# Reading a minibinder's interface with the dioxygenase BphC

The target was the manganese-dependent 2,3-dihydroxybiphenyl 1,2-dioxygenase (BphC) of Geobacillus genomosp. 3.

Target sequence: MTAEIAKFGHIALITPNLEKSVWFFRDIVGLEEVDRQGDTIFLRAWGDWEHHTLSLTPGNRARVDHIAWRTKRPEDVETFAEQLKAKGTEVQWIEPGEEKGQGKAIRFRLPNGYPFEIYYDVEKPKAPEGKKSRLKNNVYRPSYGIAPRRIDHVNVWTTNPSEIHQWLKDNMGFKMREYIRLNNGFVAGGWMSVTPLVHDIGVMVDPKGQPNRLHHFAYYLDNVTDILRAADILREHDITIEMGGPGRHGISQAFFLYVKDPGSGHRLELFSGGYLIFDPDWEPIEWQEHELQEGLIWYGPEMKPGGPMDDTTEC

Starting minibinder sequence: SPEIRQLLQRIEQLLQRARERIERGDLDEAIEELLRALREILQALEEALERNPEDERIRKLLYSLFWAIALAEMMIKRGDYDEAITFLMELLREILQALEEALES

Modelled complex:
Amino acid sequence: MTAEIAKFGHIALITPNLEKSVWFFRDIVGLEEVDRQGDTIFLRAWGDWEHHTLSLTPGNRARVDHIAWRTKRPEDVETFAEQLKAKGTEVQWIEPGEEKGQGKAIRFRLPNGYPFEIYYDVEKPKAPEGKKSRLKNNVYRPSYGIAPRRIDHVNVWTTNPSEIHQWLKDNMGFKMREYIRLNNGFVAGGWMSVTPLVHDIGVMVDPKGQPNRLHHFAYYLDNVTDILRAADILREHDITIEMGGPGRHGISQAFFLYVKDPGSGHRLELFSGGYLIFDPDWEPIEWQEHELQEGLIWYGPEMKPGGPMDDTTEC
Amino acid sequence: SPEIRQLLQRIEQLLQRARERIERGDLDEAIEELLRALREILQALEEALERNPEDERIRKLLYSLFWAIALAEMMIKRGDYDEAITFLMELLREILQALEEALES
Repeated sequence: MTAEIAKFGHIALITPNLEKSVWFFRDIVGLEEVDRQGDTIFLRAWGDWEHHTLSLTPGNRARVDHIAWRTKRPEDVETFAEQLKAKGTEVQWIEPGEEKGQGKAIRFRLPNGYPFEIYYDVEKPKAPEGKKSRLKNNVYRPSYGIAPRRIDHVNVWTTNPSEIHQWLKDNMGFKMREYIRLNNGFVAGGWMSVTPLVHDIGVMVDPKGQPNRLHHFAYYLDNVTDILRAADILREHDITIEMGGPGRHGISQAFFLYVKDPGSGHRLELFSGGYLIFDPDWEPIEWQEHELQEGLIWYGPEMKPGGPMDDTTEC
Repeated sequence: SPEIRQLLQRIEQLLQRARERIERGDLDEAIEELLRALREILQALEEALERNPEDERIRKLLYSLFWAIALAEMMIKRGDYDEAITFLMELLREILQALEEALES
């Protein structure tokens, strides 16, 4: 039986200013603080049926500790470990409880150095005393902050996206949904998924030629108007909204807002809408060089230097 | 390498000319100078890769340059001239730094 990835589960980030990053993600973004382990703080979007979707660990600079993918079956973790080892990938086992709220996992690096984790067993959210929802899934939307429903996707930069696209397809079952091909045939980026989303992961060429940087990770908002409310909240706290404000992507067709965590510089995308893919015979959409504006920014503000040139979260 | 050193000198001259055009308000001409500089770098890198196809440093820089030029041209089509100039100037500065570091290695 073939091992399968079920979803993007969580991202673990290192921040040089833990207190500021916690303020941003917990108090402004409205993620629930669910646990602590040593100096690490665990956070969750209110609608995710997971122990955490984000962890924050202090360090001397902003980094990505790992990007975690949940399997469809508990035995798939061992199957992935065997398959990766057979192909020459070094695999580190993580014992149950070594990461709070999580069972055994494997950690490994992609050929370009992206730090991935694969796991299955995870504690589920618990409502605080006296705050169980009659909707029965033990989740409770906070009445403060932006309050996104769930973690959505990650976007990473590399030197040659096609190599990573192929690796993800061959080793983790990702499927290409949309991609950019330049006039000379170079594939500058691709949006891939194992879910009905257009992307669980986007892999783009790094304009500075670095091998493994995080551009952003994303939280999903139920309503498009929540993007506007998020902008008001960010503005009220004098937090810069990148790229001149909210817009809409042609790729995925979703509405977006980019903002950096002031404590670390890690970029968060607030994301809403987007189409879903249920058809097994989906054919990938190609965006050509003359279509880049529509693909990246269907409408919205100008492409600004603070985006493509500012972003470095090395793994 | 004498070829890389000559390229660095030409890029610095093009940057100086672009700065002068920006001060005069000749934004279209400044952009043309910057794009010409990038295309000269692209051609030099392609030629260097043909001589040494296994040079990963050159390949990585070439791939990033393909994308960067496409992004700059997209900004120009949108009429975002100030943003395009800022992006191109910063890009050229970073390429010069990367080439200088290659000479020191």

The structures and the effect of every edit were inferred from computational predictions, not measured.

## Along the binder's third and fourth helices

The first variant combined K60A with A70M, and predicted binding was far weaker than for the starting design, which served as the initial reference. In the binder's third helix, Lys60 had rested against the target's Thr159, and Ala70 against its Leu182 and Glu289. The variant could not be placed reliably on the target, so its contacts were uncertain. Methionine may have been too large for a space that suited alanine, but neither edit was tested alone.

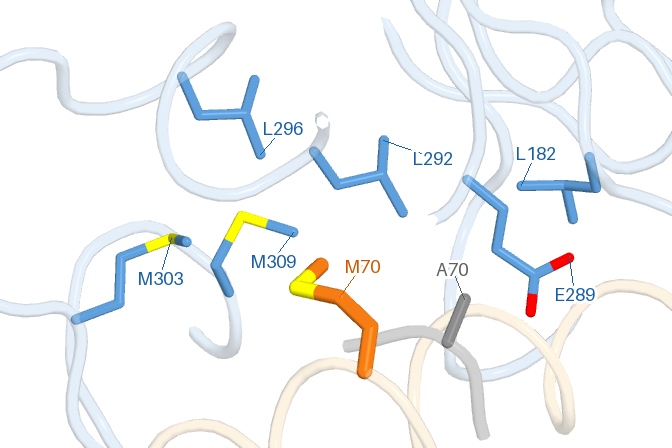
The A70M edit near target Leu182, Glu289 and Leu292, with the old side chain in gray, the new one in orange and target residues in blue. Here and below, any dashes link polar atoms that lie close in one sampled model; the text goes by what most predictions agree on, which may be fewer bonds.

Pairing M74I with F87I greatly reduced predicted binding. Binder Met74 had lain against the target's Leu292, Gln293, Leu296 and Met303, while Phe87, in the binder's fourth helix, met target Met309. No dependable bound arrangement emerged. Isoleucine branches close to the backbone and may have lacked the reach of either original side chain, although the two effects could not be separated.

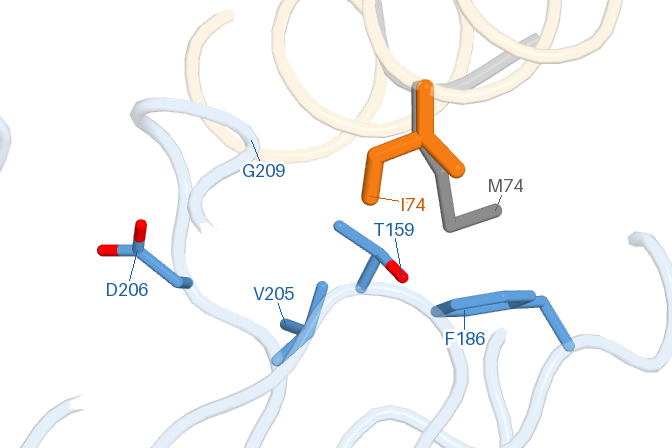
The M74I edit, with the old binder laid onto the new pose and target Thr159, Phe186 and Val205 drawn.

With K60N and S64N together, predicted affinity decreased. Binder Lys60 and Ser64 had touched the target loop residues Thr159 and Pro207, respectively, and the variant's placement was too uncertain to show what replaced those contacts. Asparagine is generally a poor helix former, which might have mattered at either position. The starting design remained the reference.

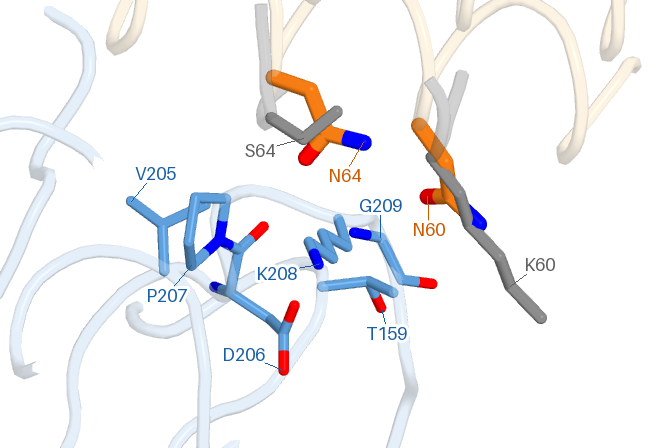
The S64N and K60N edits beside target Thr159 and the stretch from Val205 to Gly209.

The next variant carried K60S and T86R, and predicted binding improved. Binder Ser60 kept the contact with target Thr159 and added a hydrogen bond to the backbone of target Gly209. Binder Thr86 had leaned on target Pro305, whereas Arg86 found no consistent partner. Elsewhere, binder Met74 lost its contact with target Leu296, and binder Asp80 no longer sat near the similarly charged target Glu302. A small hydroxyl group meeting a loop backbone was a plausible source of the gain, but no variant isolated it. Both edits were carried forward in the new reference.

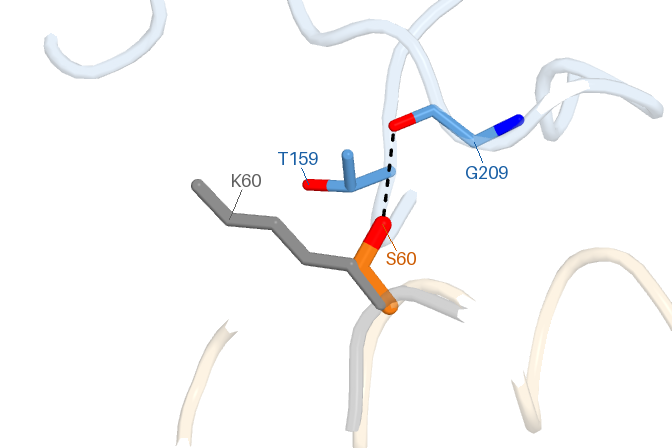
The K60S edit with target Thr159 and Gly209.

## The flanks of the third helix

Y63W made predicted binding much weaker. The binder's Tyr63 had sat against target Asn160 and Phe186, a polar and aromatic pair well suited to a ring bearing a hydroxyl. With tryptophan, the binder had no trustworthy position on the target. Aromatic character alone was apparently not enough, and the larger double ring may not have fitted.

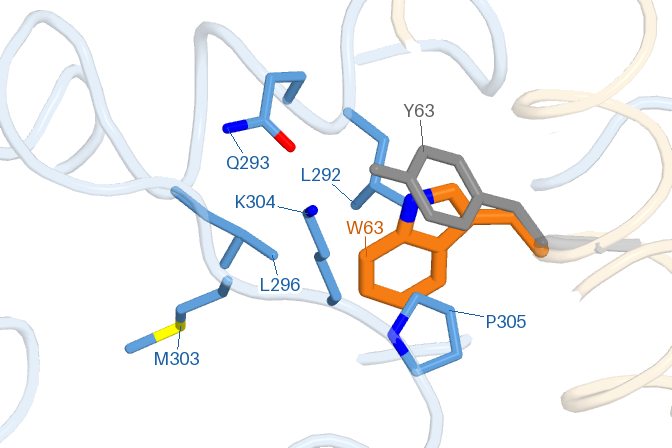
The Y63W edit, with the old binder laid onto the new pose and target Leu292, Gln293, Leu296 and Met303 drawn.

Predicted affinity decreased with R78S. At the end of the binder's third helix, Arg78 had reached target Gln293 and hydrogen-bonded to the backbone of target Pro301, whereas Ser78 only grazed Gln293. Other contacts shifted too: binder Phe66 traded target Phe186 for Asn184, and binder Ala70 lost target Leu182. Binder Trp67 gained a hydrogen bond to the backbone of target Val205, and binder Leu71 met target Pro305. These gains seemingly did not make up for losing arginine's length and hydrogen bonding, and Arg78 was kept.

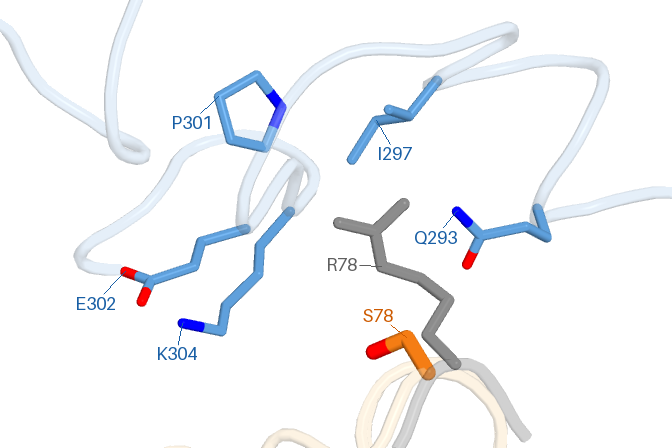
The R78S edit among target Gln293, Pro301 and Glu302.

S64Q gave stronger predicted binding. Where binder Ser64 had touched only Pro207, glutamine extended along the target loop across Pro207, Lys208 and Gly209. Farther away, binder Arg78 gave up its packing against target Gln293 but gained a salt bridge to target Glu302 and a hydrogen bond to the backbone of target Met303. Binder Phe66 picked up target Asn184, while binder Glu94 stopped resting against target Lys208. The longer side chain probably covered the loop better, and the distant adjustments may also have helped. This variant became the reference.

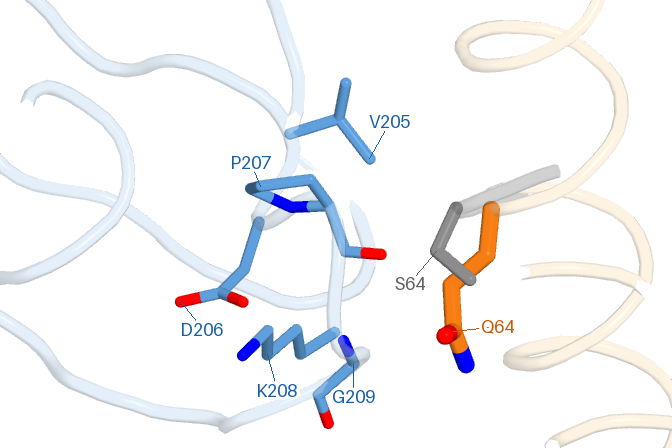
The S64Q edit alongside target Pro207, Lys208 and Gly209.

After E73Q, predicted binding was reduced. Binder Glu73 had been close to target Glu289, placing negative charges together, and the neutral Gln73 made only glancing contact there. Removing a repulsion would ordinarily be expected to help, so the local contacts did not explain the result. The cost may have arisen at binder Arg78, which regained packing with target Gln293 but lost its bonds to target Glu302 and Met303. Binder Glu56 also came near the like charge of target Glu163. The edit was not retained.

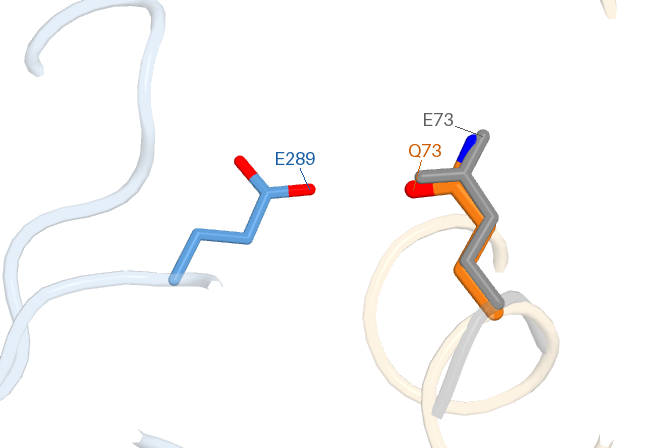
The E73Q edit opposite target Glu289.

## The middle of the third helix

The L71W variant showed a large decrease in predicted affinity. Binder Leu71 had only brushed target Leu292, and the tryptophan variant yielded no reliable complex. A light contact need not mean that there is room to fill: a bulky, rigid ring here may have crowded the target or neighbouring binder side chains.

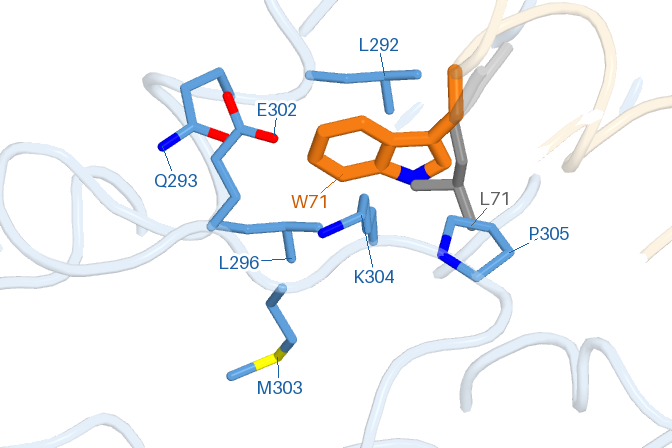
The L71W edit with target Leu292, Leu296, Met303 and Pro305.

W67Y sharply reduced predicted binding. The binder's Trp67 had spread across a hydrophobic patch formed by target Ile180, Leu182, Ala188, Met204, Val205, Pro207 and Leu292. Tyrosine retained only Ala188, Val205 and Leu292. Binder Gln64 gained a hydrogen bond to the backbone of target Lys208, and binder Met74 and Met75 met target Met303, but binder Arg78 lost its polar links to target Gln293, Glu302 and Met303. The smaller, more polar ring most likely covered too little of the patch. The reference kept Trp67.

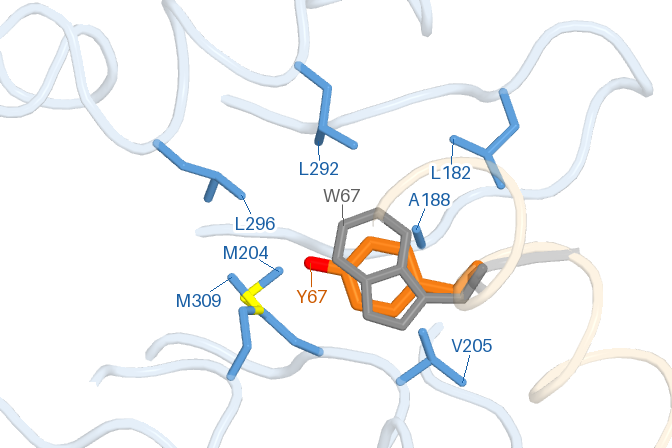
The W67Y edit among target Leu182, Ala188, Met204, Val205 and Leu292.

## Polar and aromatic positions on the third helix

With E73R, predicted binding was slightly stronger. The like-charge pairing of binder Glu73 with target Glu289 gave way to a salt bridge from Arg73. Since neutral glutamine had reduced predicted binding, the benefit seemed to come from forming an attraction, beyond simply removing a repulsion. Salt bridges near the surface compete with water, which may be why the gain was small. The edit joined the reference.

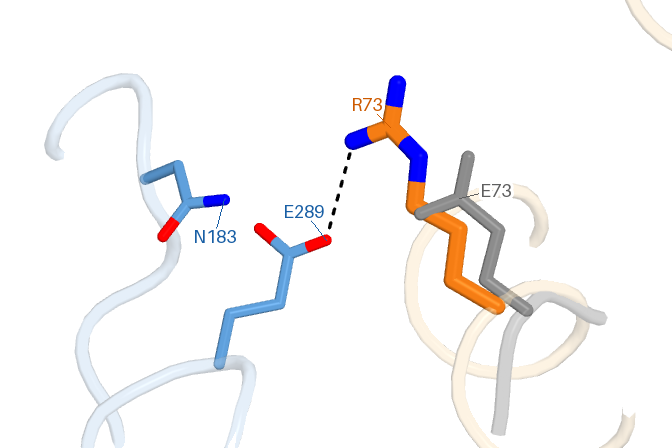
The E73R edit with target Asn183 and Glu289.

Predicted affinity fell steeply with Q64W. Binder Gln64 had followed the target loop from Pro207 to Gly209, but the tryptophan variant's position on the target was uncertain. Given the earlier gain from serine to glutamine, the site appeared to accept a longer, flexible side chain but not a broad, rigid one.

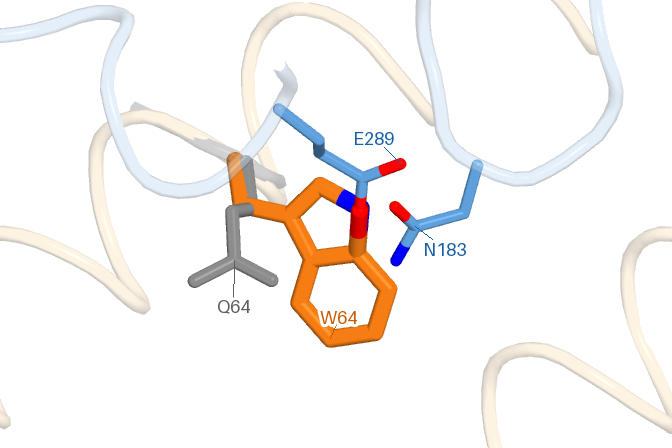
The Q64W edit, with the old binder laid onto the new pose and target Asn183 and Glu289 drawn.

Y63V left predicted binding far weaker than that of the reference. Binder Tyr63 had still been in contact with target Asn160 and Phe186, and no credible placement showed what valine did instead. Valine was probably too short to span those residues, and it is also a modest helix former. Together with Y63W, this suggested that the site favored tyrosine's particular size and shape.

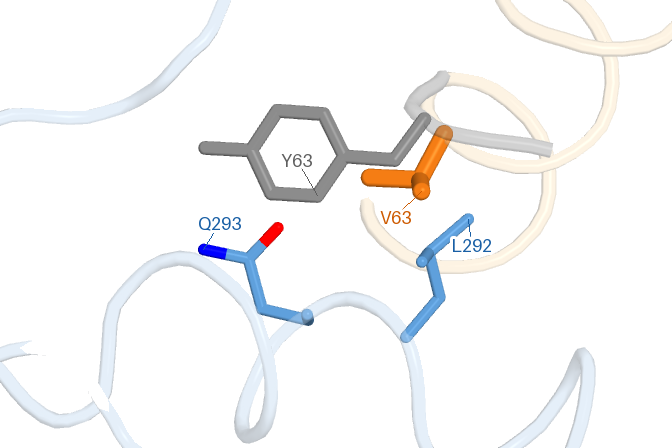
The Y63V edit, with the old binder laid onto the new pose and target Leu292 and Gln293 drawn.

W67Y was then made in the reference that carried Arg73, and predicted binding was again greatly reduced. Binder Trp67 had contacted target Leu182, Ala188, Met204, Val205, Pro207 and Leu292, and this time the tyrosine variant could not be positioned with any certainty. A large loss in both backgrounds supported the inference that the patch needed tryptophan's broad ring.

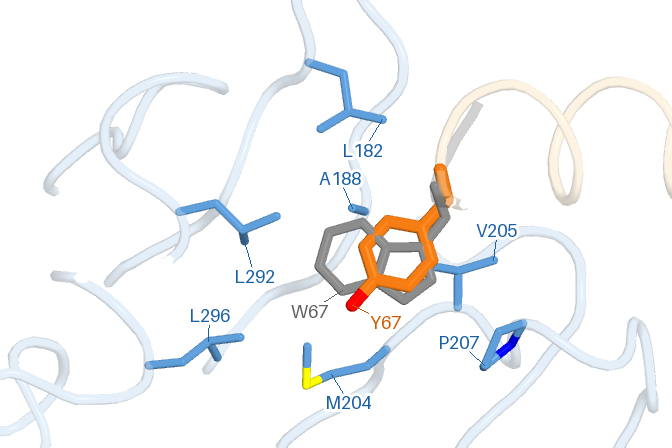
The W67Y edit with target Leu182, Ala188, Met204, Val205, Pro207 and Leu292.

## The interface as a whole

The best design was the reference established by E73R. It carried K60S, S64Q, E73R and T86R, its interface was modelled with confidence, and its predicted binding was far stronger than that of the starting design.

Final sequence: SPEIRQLLQRIEQLLQRARERIERGDLDEAIEELLRALREILQALEEALERNPEDERIRSLLYQLFWAIALARMMIKRGDYDEAIRFLMELLREILQALEEALES

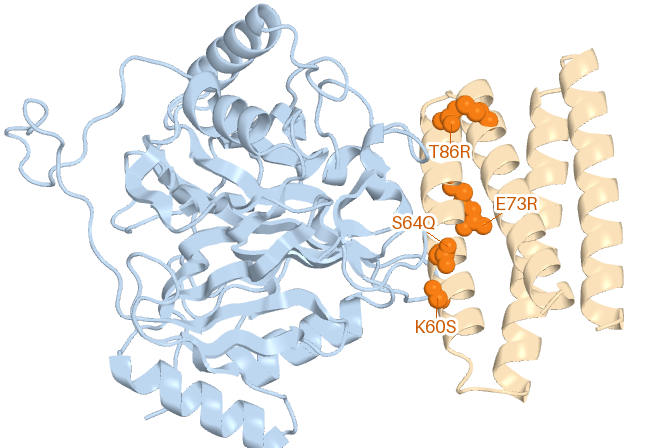
The whole final complex, with the target in pale blue, the binder in pale orange and the side chains that differ from the start as orange spheres.

The predictions favored a binder whose third helix carried most of the interface. At its center, tryptophan at position 67 covered the target's hydrophobic patch, and tyrosine at 63 met target Asn160 and Phe186. Binder Ala70, Leu71, Met74 and Phe87 supplied further nonpolar contacts, although of these only Leu71 was edited alone.

Around that center, the predictions favored long polar side chains on the binder: glutamine at 64 along the target's Pro207 to Gly209 loop, arginine at 78 reaching target Gln293, Glu302 and Met303, and, by a small margin, arginine at 73 opposite target Glu289. Binder Ser60 and Arg86 were supported only as a pair, and neither was among the final interface contacts.

The changes to avoid, by these predictions, were shrinking the ring at binder position 67, swapping Tyr63 for a much larger or smaller side chain, putting tryptophan at 64 or 71, shortening Arg78, and neutralizing position 73 without giving target Glu289 a partner.